# Side-chain replacements in a minibinder against an Ekhidna response regulator receiver domain

The target was a response regulator receiver domain-containing protein from Ekhidna.

Target sequence: MLIDDDDIVNSINSVIIKHAKFADEVDTINNVPNALEFLNEAKSKGNSPDVIFLDLNMPGLDGWDFMDEYEKLEIKESSKVVMLTSSISSKDEERAASSNYITAFISKPLSPELLESIYESHLA

Starting minibinder: SFLKAAIEIIAALLKRNPRDREFLREMIEDIKEIIREREESGDDDEDNTQVIKSLEEFVEELEELLAA

Modelled complex:
Amino acid sequence: MLIDDDDIVNSINSVIIKHAKFADEVDTINNVPNALEFLNEAKSKGNSPDVIFLDLNMPGLDGWDFMDEYEKLEIKESSKVVMLTSSISSKDEERAASSNYITAFISKPLSPELLESIYESHLA
Amino acid sequence: SFLKAAIEIIAALLKRNPRDREFLREMIEDIKEIIREREESGDDDEDNTQVIKSLEEFVEELEELLAA
Repeated sequence: MLIDDDDIVNSINSVIIKHAKFADEVDTINNVPNALEFLNEAKSKGNSPDVIFLDLNMPGLDGWDFMDEYEKLEIKESSKVVMLTSSISSKDEERAASSNYITAFISKPLSPELLESIYESHLA
Repeated sequence: SFLKAAIEIIAALLKRNPRDREFLREMIEDIKEIIREREESGDDDEDNTQVIKSLEEFVEELEELLAA
């Protein structure tokens, strides 16, 4: 699952994920409310995503707003959350490191090397 | 910078596994649709024009990767 307000970013990262054979299907969502609705529907169908790639910087509700709501869900441990940012700040990095629900905090775009590392460290 | 970084990653991917050209074609089609949507919006301000130009350059680079 990709959560990013930029359709270009979602398209490019989706191709990289599929190429690396990290996932066969990639769902893209471009705002926080729709992402939360998608997760609630997926939970009711038993089809929660294995990995959520979450853009930090989105207009309106941002990646931290998503995390505040995600941590309240019963499924909060069902998916690995990987935060993406175009620019890593030490404040955001420290906040991500202190969270029990954020698996990784990385810069975009995704790369096959990053996906392989995530897979080996957290999914294998 | 995002688009430039993406080109370098995609070029490296194709060198490792040329079979992945189909995924690259899918991305080209998606980006072309985004360009068409921005052109059809009727929004001709400077920001939209610059975004369209950047995306057109990105598509040209991807098509060169497919041809190589």

Every structure and outcome here was predicted from a modeled interface, and none was measured.

## I9L

The replacement I9L, in the binder's first helix, was predicted to be neutral. Isoleucine had rested against target P109 and S111, while leucine reached only S111. Elsewhere, binder D30 met target V15 and binder S54 met target I8, with no net gain. The starting design remained the running best.

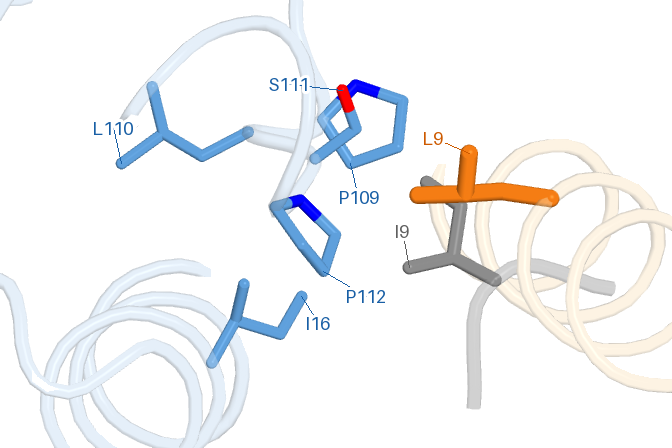
Close-up of I9L near target P109, S111 and P112, with the old side chain in gray, the new one in orange and target residues in blue. Here and below, any dashes link polar atoms that lie close in one sampled model; only those that persist from model to model count as bonds in the text.

## A5E and I31Y

Together, A5E and I31Y were predicted to be tolerated, without improving on the running best. Glutamate kept alanine's contact with target P109. In helix 2, I31 had touched target I8, whereas tyrosine lay against I12 and V15 and hydrogen-bonded to the I12 backbone. Binder M27 also reached target H19, and binder D30 gained target V15 and a salt bridge to K18. These additions brought no advantage, and the pair was dropped.

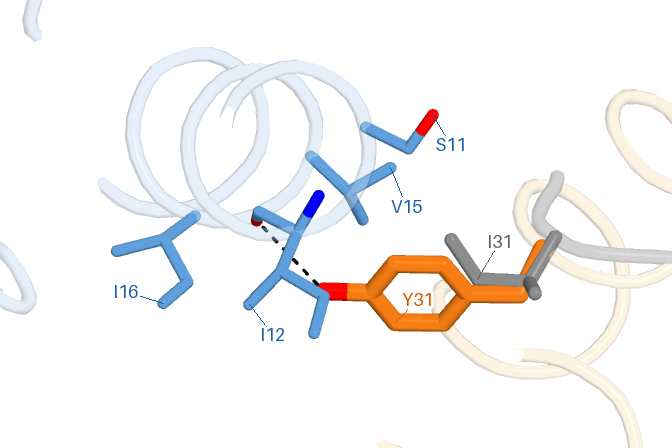
I31Y beside target I12 and V15, with the old binder overlaid on the new pose.

## F23M

F23M, in helix 2, was predicted to be beneficial. Phenylalanine had leaned on target K18 and H19, and methionine kept only H19. Around it, binder M27 reached target H19, D30 paired with target K18, and I34 met target S11. The slimmer, flexible side chain may have let the helix settle differently, although similar M27 and D30 contacts had not helped the previous mutant. This mutant became the running best.

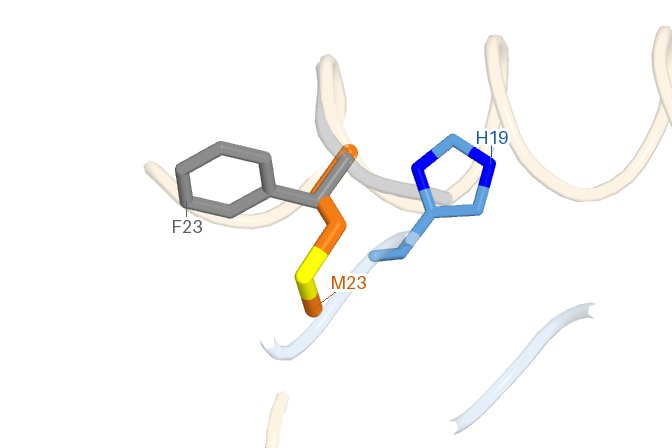
F23M beside target H19, with the old binder overlaid on the new pose.

## E26L

A neutral effect was predicted for E26L. Both glutamate and leucine merely grazed target H19 from helix 2, so exchanging a charge for a greasy side chain probably had little to act on. The running best kept E26.

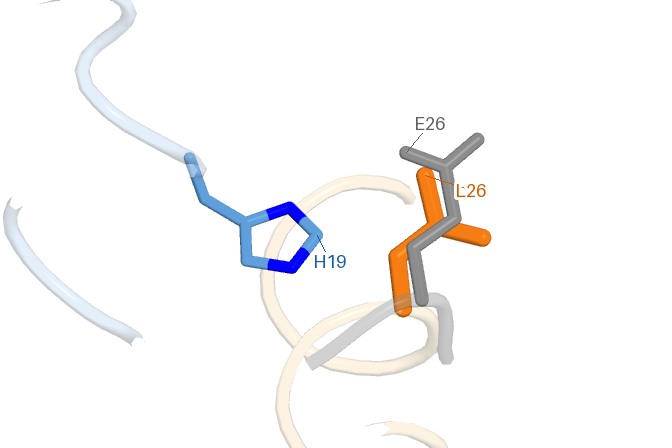
E26L near target H19.

## M27R and I34S

The helix 2 pair M27R and I34S was predicted to be severely damaging. M27 had covered target V15, I16 and H19, and I34 had touched S11, but the mutant could not be placed reliably on the target. Bringing a charge to a largely nonpolar patch could have been responsible, as could shrinking I34 to a polar serine. Neither was kept.

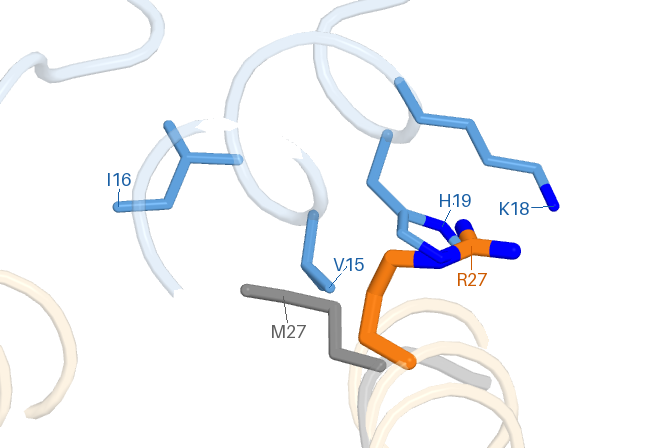
M27R near target V15, I16 and H19, with the mutant overlaid on the earlier pose.

## L13M and E26G

Combining L13M with E26G was predicted to be advantageous. In helix 1, methionine lay against target P112 just as leucine had. Where E26 had only brushed target H19, glycine made a backbone hydrogen bond to it, while binder V51 lost target D7. Removing the side chain may have let the histidine approach the main chain, but the two replacements were not tested apart. Both entered the running best.

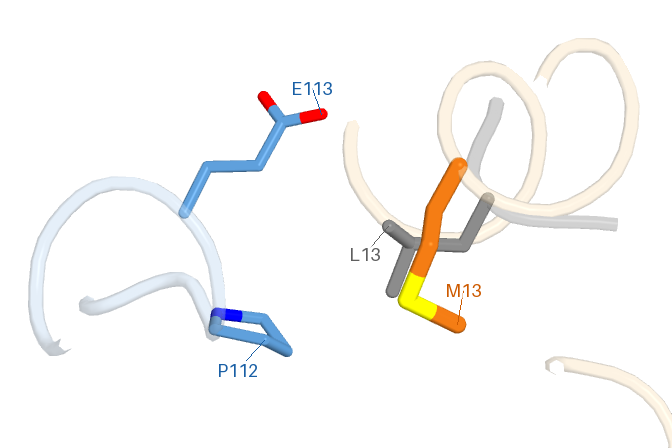
L13M beside target P112 and E113.

## A6R, M27F, D30F and F58K

The mutant carrying A6R, M27F, D30F and F58K was predicted to be deleterious. The binder adopted a different pose, with position 6 moving from target P109 to V15, and position 27 from V15, I16 and H19 to I12. F30 spread over target V15, I16, H19 and P112, but lacked aspartate's salt bridge to K18 and hydrogen bond to H19. In helix 3, K58 lost phenylalanine's hold on target I12. The new nonpolar packing apparently did not repay these losses, and the set was discarded.

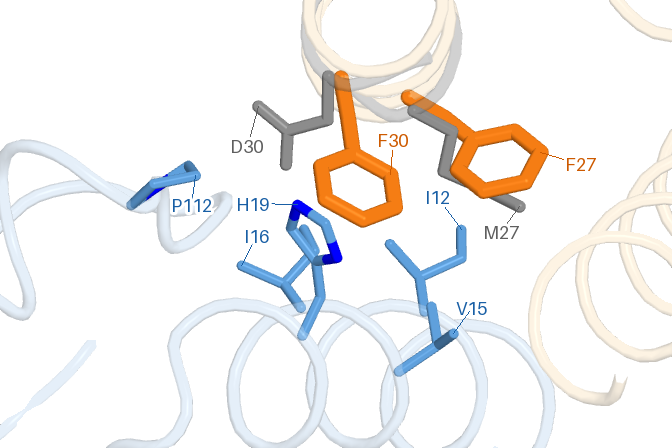
D30F and M27F among target I12, V15, I16, H19 and P112, with the old binder overlaid on the new pose.

## A6V

On its own, A6V was predicted to be beneficial. Alanine in helix 1 had touched target P109, and valine spanned both P109 and I12. Binder I31 also gained target I12, although binder F2, S54 and L55 lost target N13, I8 and S11, respectively. A slightly larger nonpolar side chain plausibly filled the space between the target's helix and loop. V6 was carried forward.

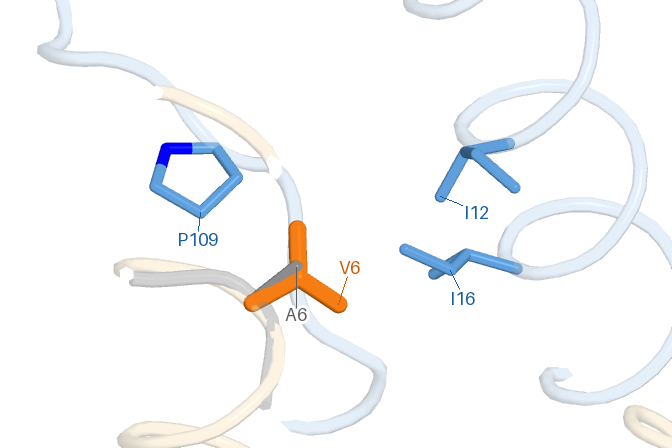
A6V with target I12, I16 and P109.

## D30Y

D30Y was predicted to be strongly deleterious. Aspartate had sat against target V15 and H19 and hydrogen-bonded to the histidine; with tyrosine, no dependable binding pose emerged. As the only replacement, it accounted for the loss. The earlier D30F mutant had also fared poorly, suggesting that this helix 2 site suited a short polar side chain better than a bulky ring. D30 stayed.

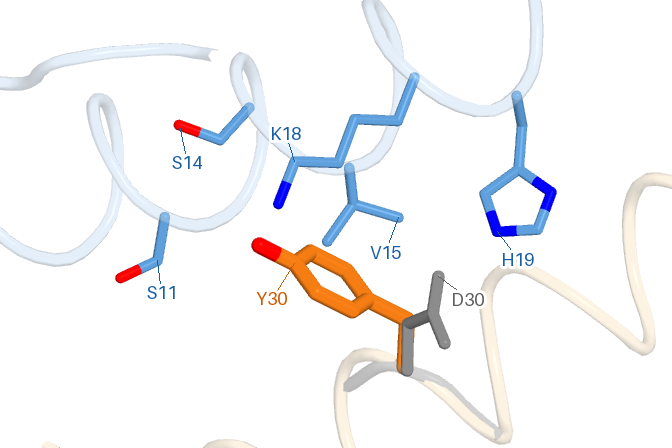
D30Y near target V15, K18 and H19, with the mutant overlaid on the earlier pose.

## G26Q, M27S, I31V and L55M

Introduced together, G26Q, M27S, I31V and L55M were predicted to be highly damaging. In the running best, G26 had hydrogen-bonded to target H19, M27 had covered V15 and H19, I31 had covered I12 and V15, and L55 had reached I12 from helix 3. The mutant's placement was too uncertain to assign contacts. Shortening positions 27 and 31 may have hollowed out the nonpolar face, but no single cause could be identified. All were rejected.

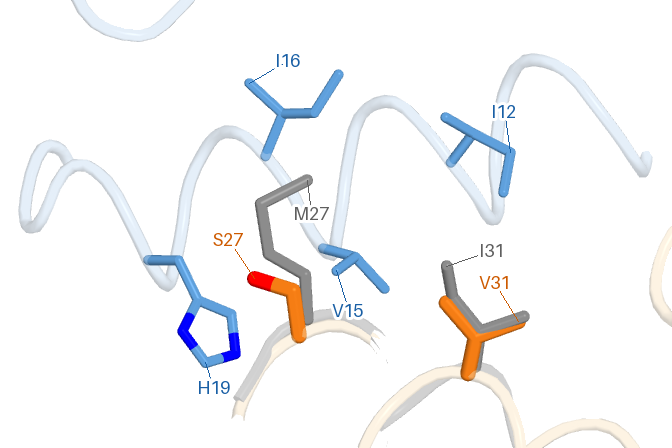
M27S and I31V near target I12, V15, I16 and H19, with the mutant overlaid on the earlier pose.

## A5D and F58H

The prediction for A5D with F58H was strongly deleterious. Aspartate preserved alanine's contact with target P109, but histidine did not maintain phenylalanine's contact with I12. Binder L3, I31 and L55 also came away from target I8, V15 and I12, respectively, while M27 gained I16. As with K58, a more polar residue seemed a poor partner for the target's isoleucine, though its effect was not isolated. The running best was unchanged.

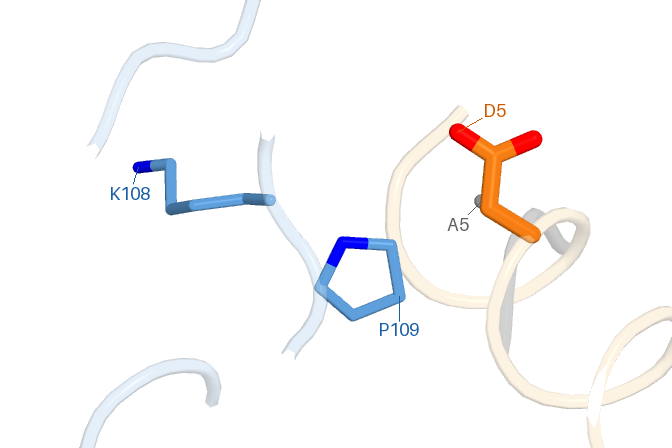
A5D beside target K108 and P109.

## L3V, L14I, I31L and D47Y

As a group, L3V, L14I, I31L and D47Y were predicted to be advantageous. L3 had packed against target I8, whereas valine only skimmed I8 and I12. Position 14 stayed off the interface, and position 31 kept target V15 but released I12.

In helix 3, D47 had made no lasting contact, but tyrosine lay against target D7 and hydrogen-bonded to it. Binder V51 also met D7, S54 met I8, and L55 shifted from I12 to I8. Exchanging an acid for a hydrogen-bond donor near a target aspartate made chemical sense, but the credit belonged to the whole set, which became the running best.

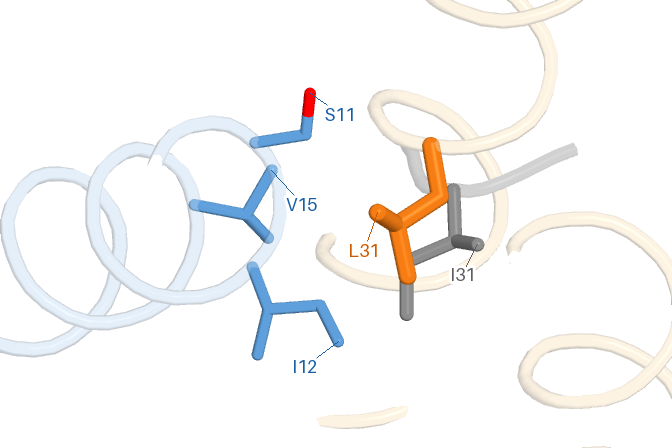
I31L near target S11, I12 and V15.

## F2Y, I9V, S54N and F58Y

F2Y, I9V, S54N and F58Y were jointly predicted to be neutral. Y2 retained phenylalanine's contacts with target V9, I12 and P109, added N13 and K108, and hydrogen-bonded to N13 and the L110 backbone. However, the shorter side chain at binder position 9 only grazed target P109 and S111, and binder V6 lost P109. N54 and Y58 kept target I8 and I12, respectively. Gains and losses may have canceled, and the set was not adopted.

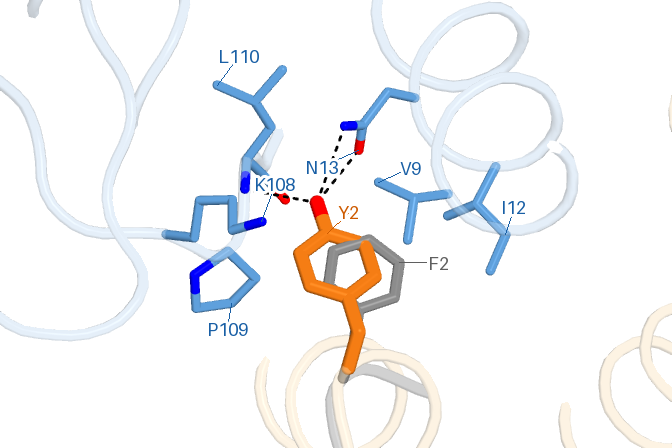
F2Y among target V9, I12, N13, K108, P109 and L110.

## A5D, L31F and A68Q

A beneficial effect was predicted for A5D, L31F and A68Q together. Phenylalanine bridged target I12 and V15, where leucine had reached only V15, and binder M27 gained target I16. D5 touched target P109 as alanine had, and position 68, at the binder's end, stayed clear of the target. All three entered the running best. The presence of D5 here pointed to F58H as the likelier culprit in the earlier pair.

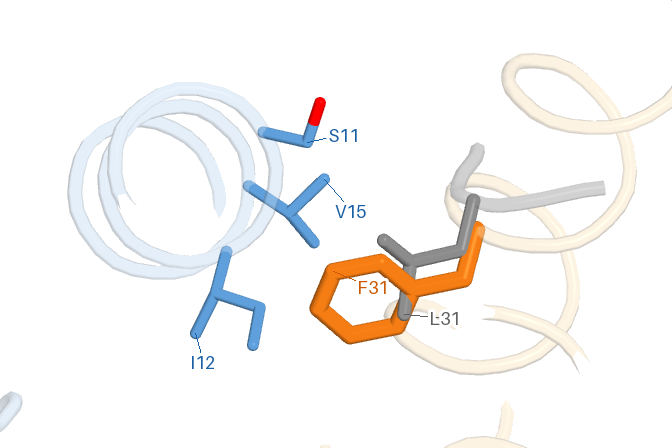
L31F near target S11, I12 and V15.

## F31L

The reversal F31L was predicted to be tolerated, with no clear change. Leucine kept target V15 but gave up I12, and binder M27 lost target I16. The ring's extra contacts therefore seemed dispensable, leaving the previous gain without a clear structural explanation. The running best retained F31.

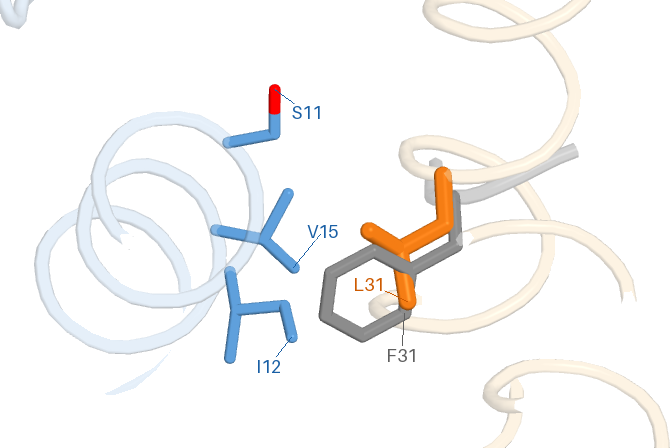
F31L near target S11, I12 and V15.

## F31H and Y47W

Pairing F31H with Y47W was predicted to be severely damaging. F31 had covered target I12 and V15, and Y47 had hydrogen-bonded to D7, but the mutant had no credible pose. Histidine brought polar ring nitrogens to a greasy patch, while tryptophan added bulk and removed the hydroxyl. Either could have mattered, and both were discarded.

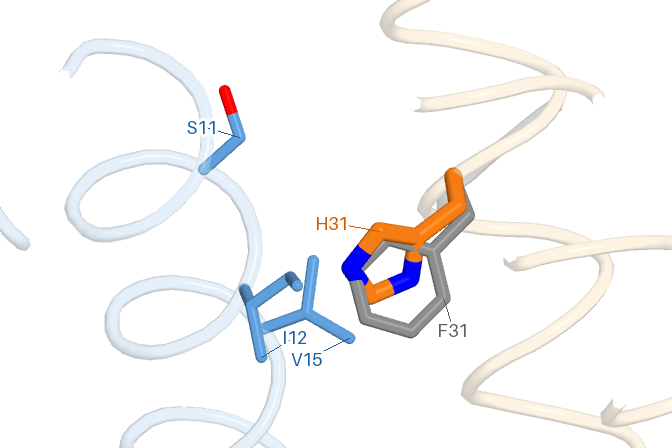
F31H near target S11, I12 and V15, with the mutant overlaid on the earlier pose.

## F31L, S54T, E57Q and F58M

The combination of F31L, S54T, E57Q and F58M was predicted to be neutral. Position 31 again kept only target V15, T54 preserved serine's contact with I8, and position 57 remained off the interface. Methionine took over phenylalanine's packing on target I12, suggesting that position 58 needed nonpolar bulk more than a ring. Binder Y47 gained a hydrogen bond to the target D7 backbone and L55 reached I12, while V51 lost D7. The running best stood.

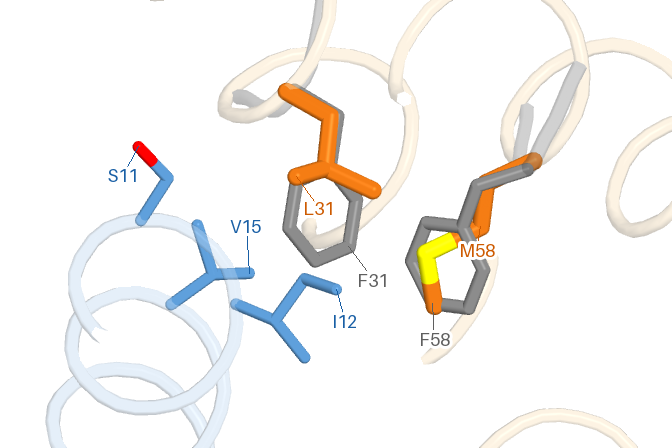
F31L and F58M near target S11, I12 and V15.

## The final design

The best design overall was the mutant that added A5D, L31F and A68Q. Relative to the start, it carried L3V, A5D, A6V, L13M, L14I, F23M, E26G, I31F, D47Y and A68Q. It was predicted to be far better than the starting design, and its interface was modeled with confidence.

Final sequence: SFVKDVIEIIAAMIKRNPRDREMLRGMIEDFKEIIREREESGDDDEYNTQVIKSLEEFVEELEELLAQ

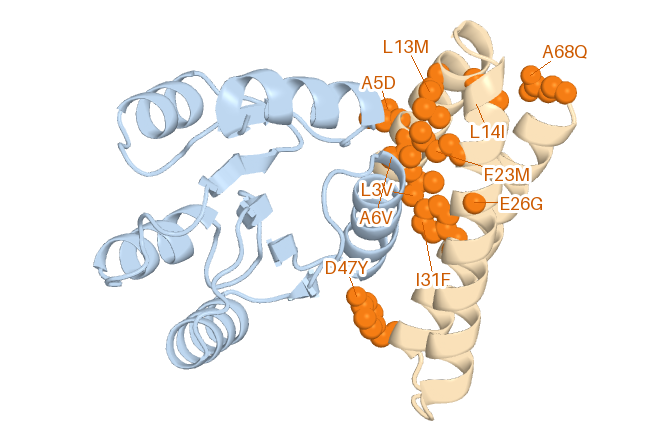
The final complex, with the target in pale blue, the binder in pale orange and side chains that differ from the start as orange spheres.

## What the predictions favored

The predictions favored nonpolar cover for the target helix bearing I8, I12, V15 and I16. Binder F2, M27, F31 and F58 supplied much of it, with V6 linking target I12 to P109. Leucine also served at position 31, and tyrosine or methionine at 58 within neutral combinations. Binder I9 and M13 extended the packing to target P109 and P112.

At the polar edges, the favored arrangement surrounded target H19 with M23, the G26 backbone and a short, hydrogen-bonding D30. Target D7 was met by the Y47 hydrogen bond and a salt bridge from binder R38.

The clearest replacement to avoid was a bulky aromatic at position 30. Charged or polar residues at 27 and 58, histidine at 31 and loss of the tyrosine at 47 also accompanied poor predictions, though only in combinations. Extra contacts alone did not reliably improve the predicted binding.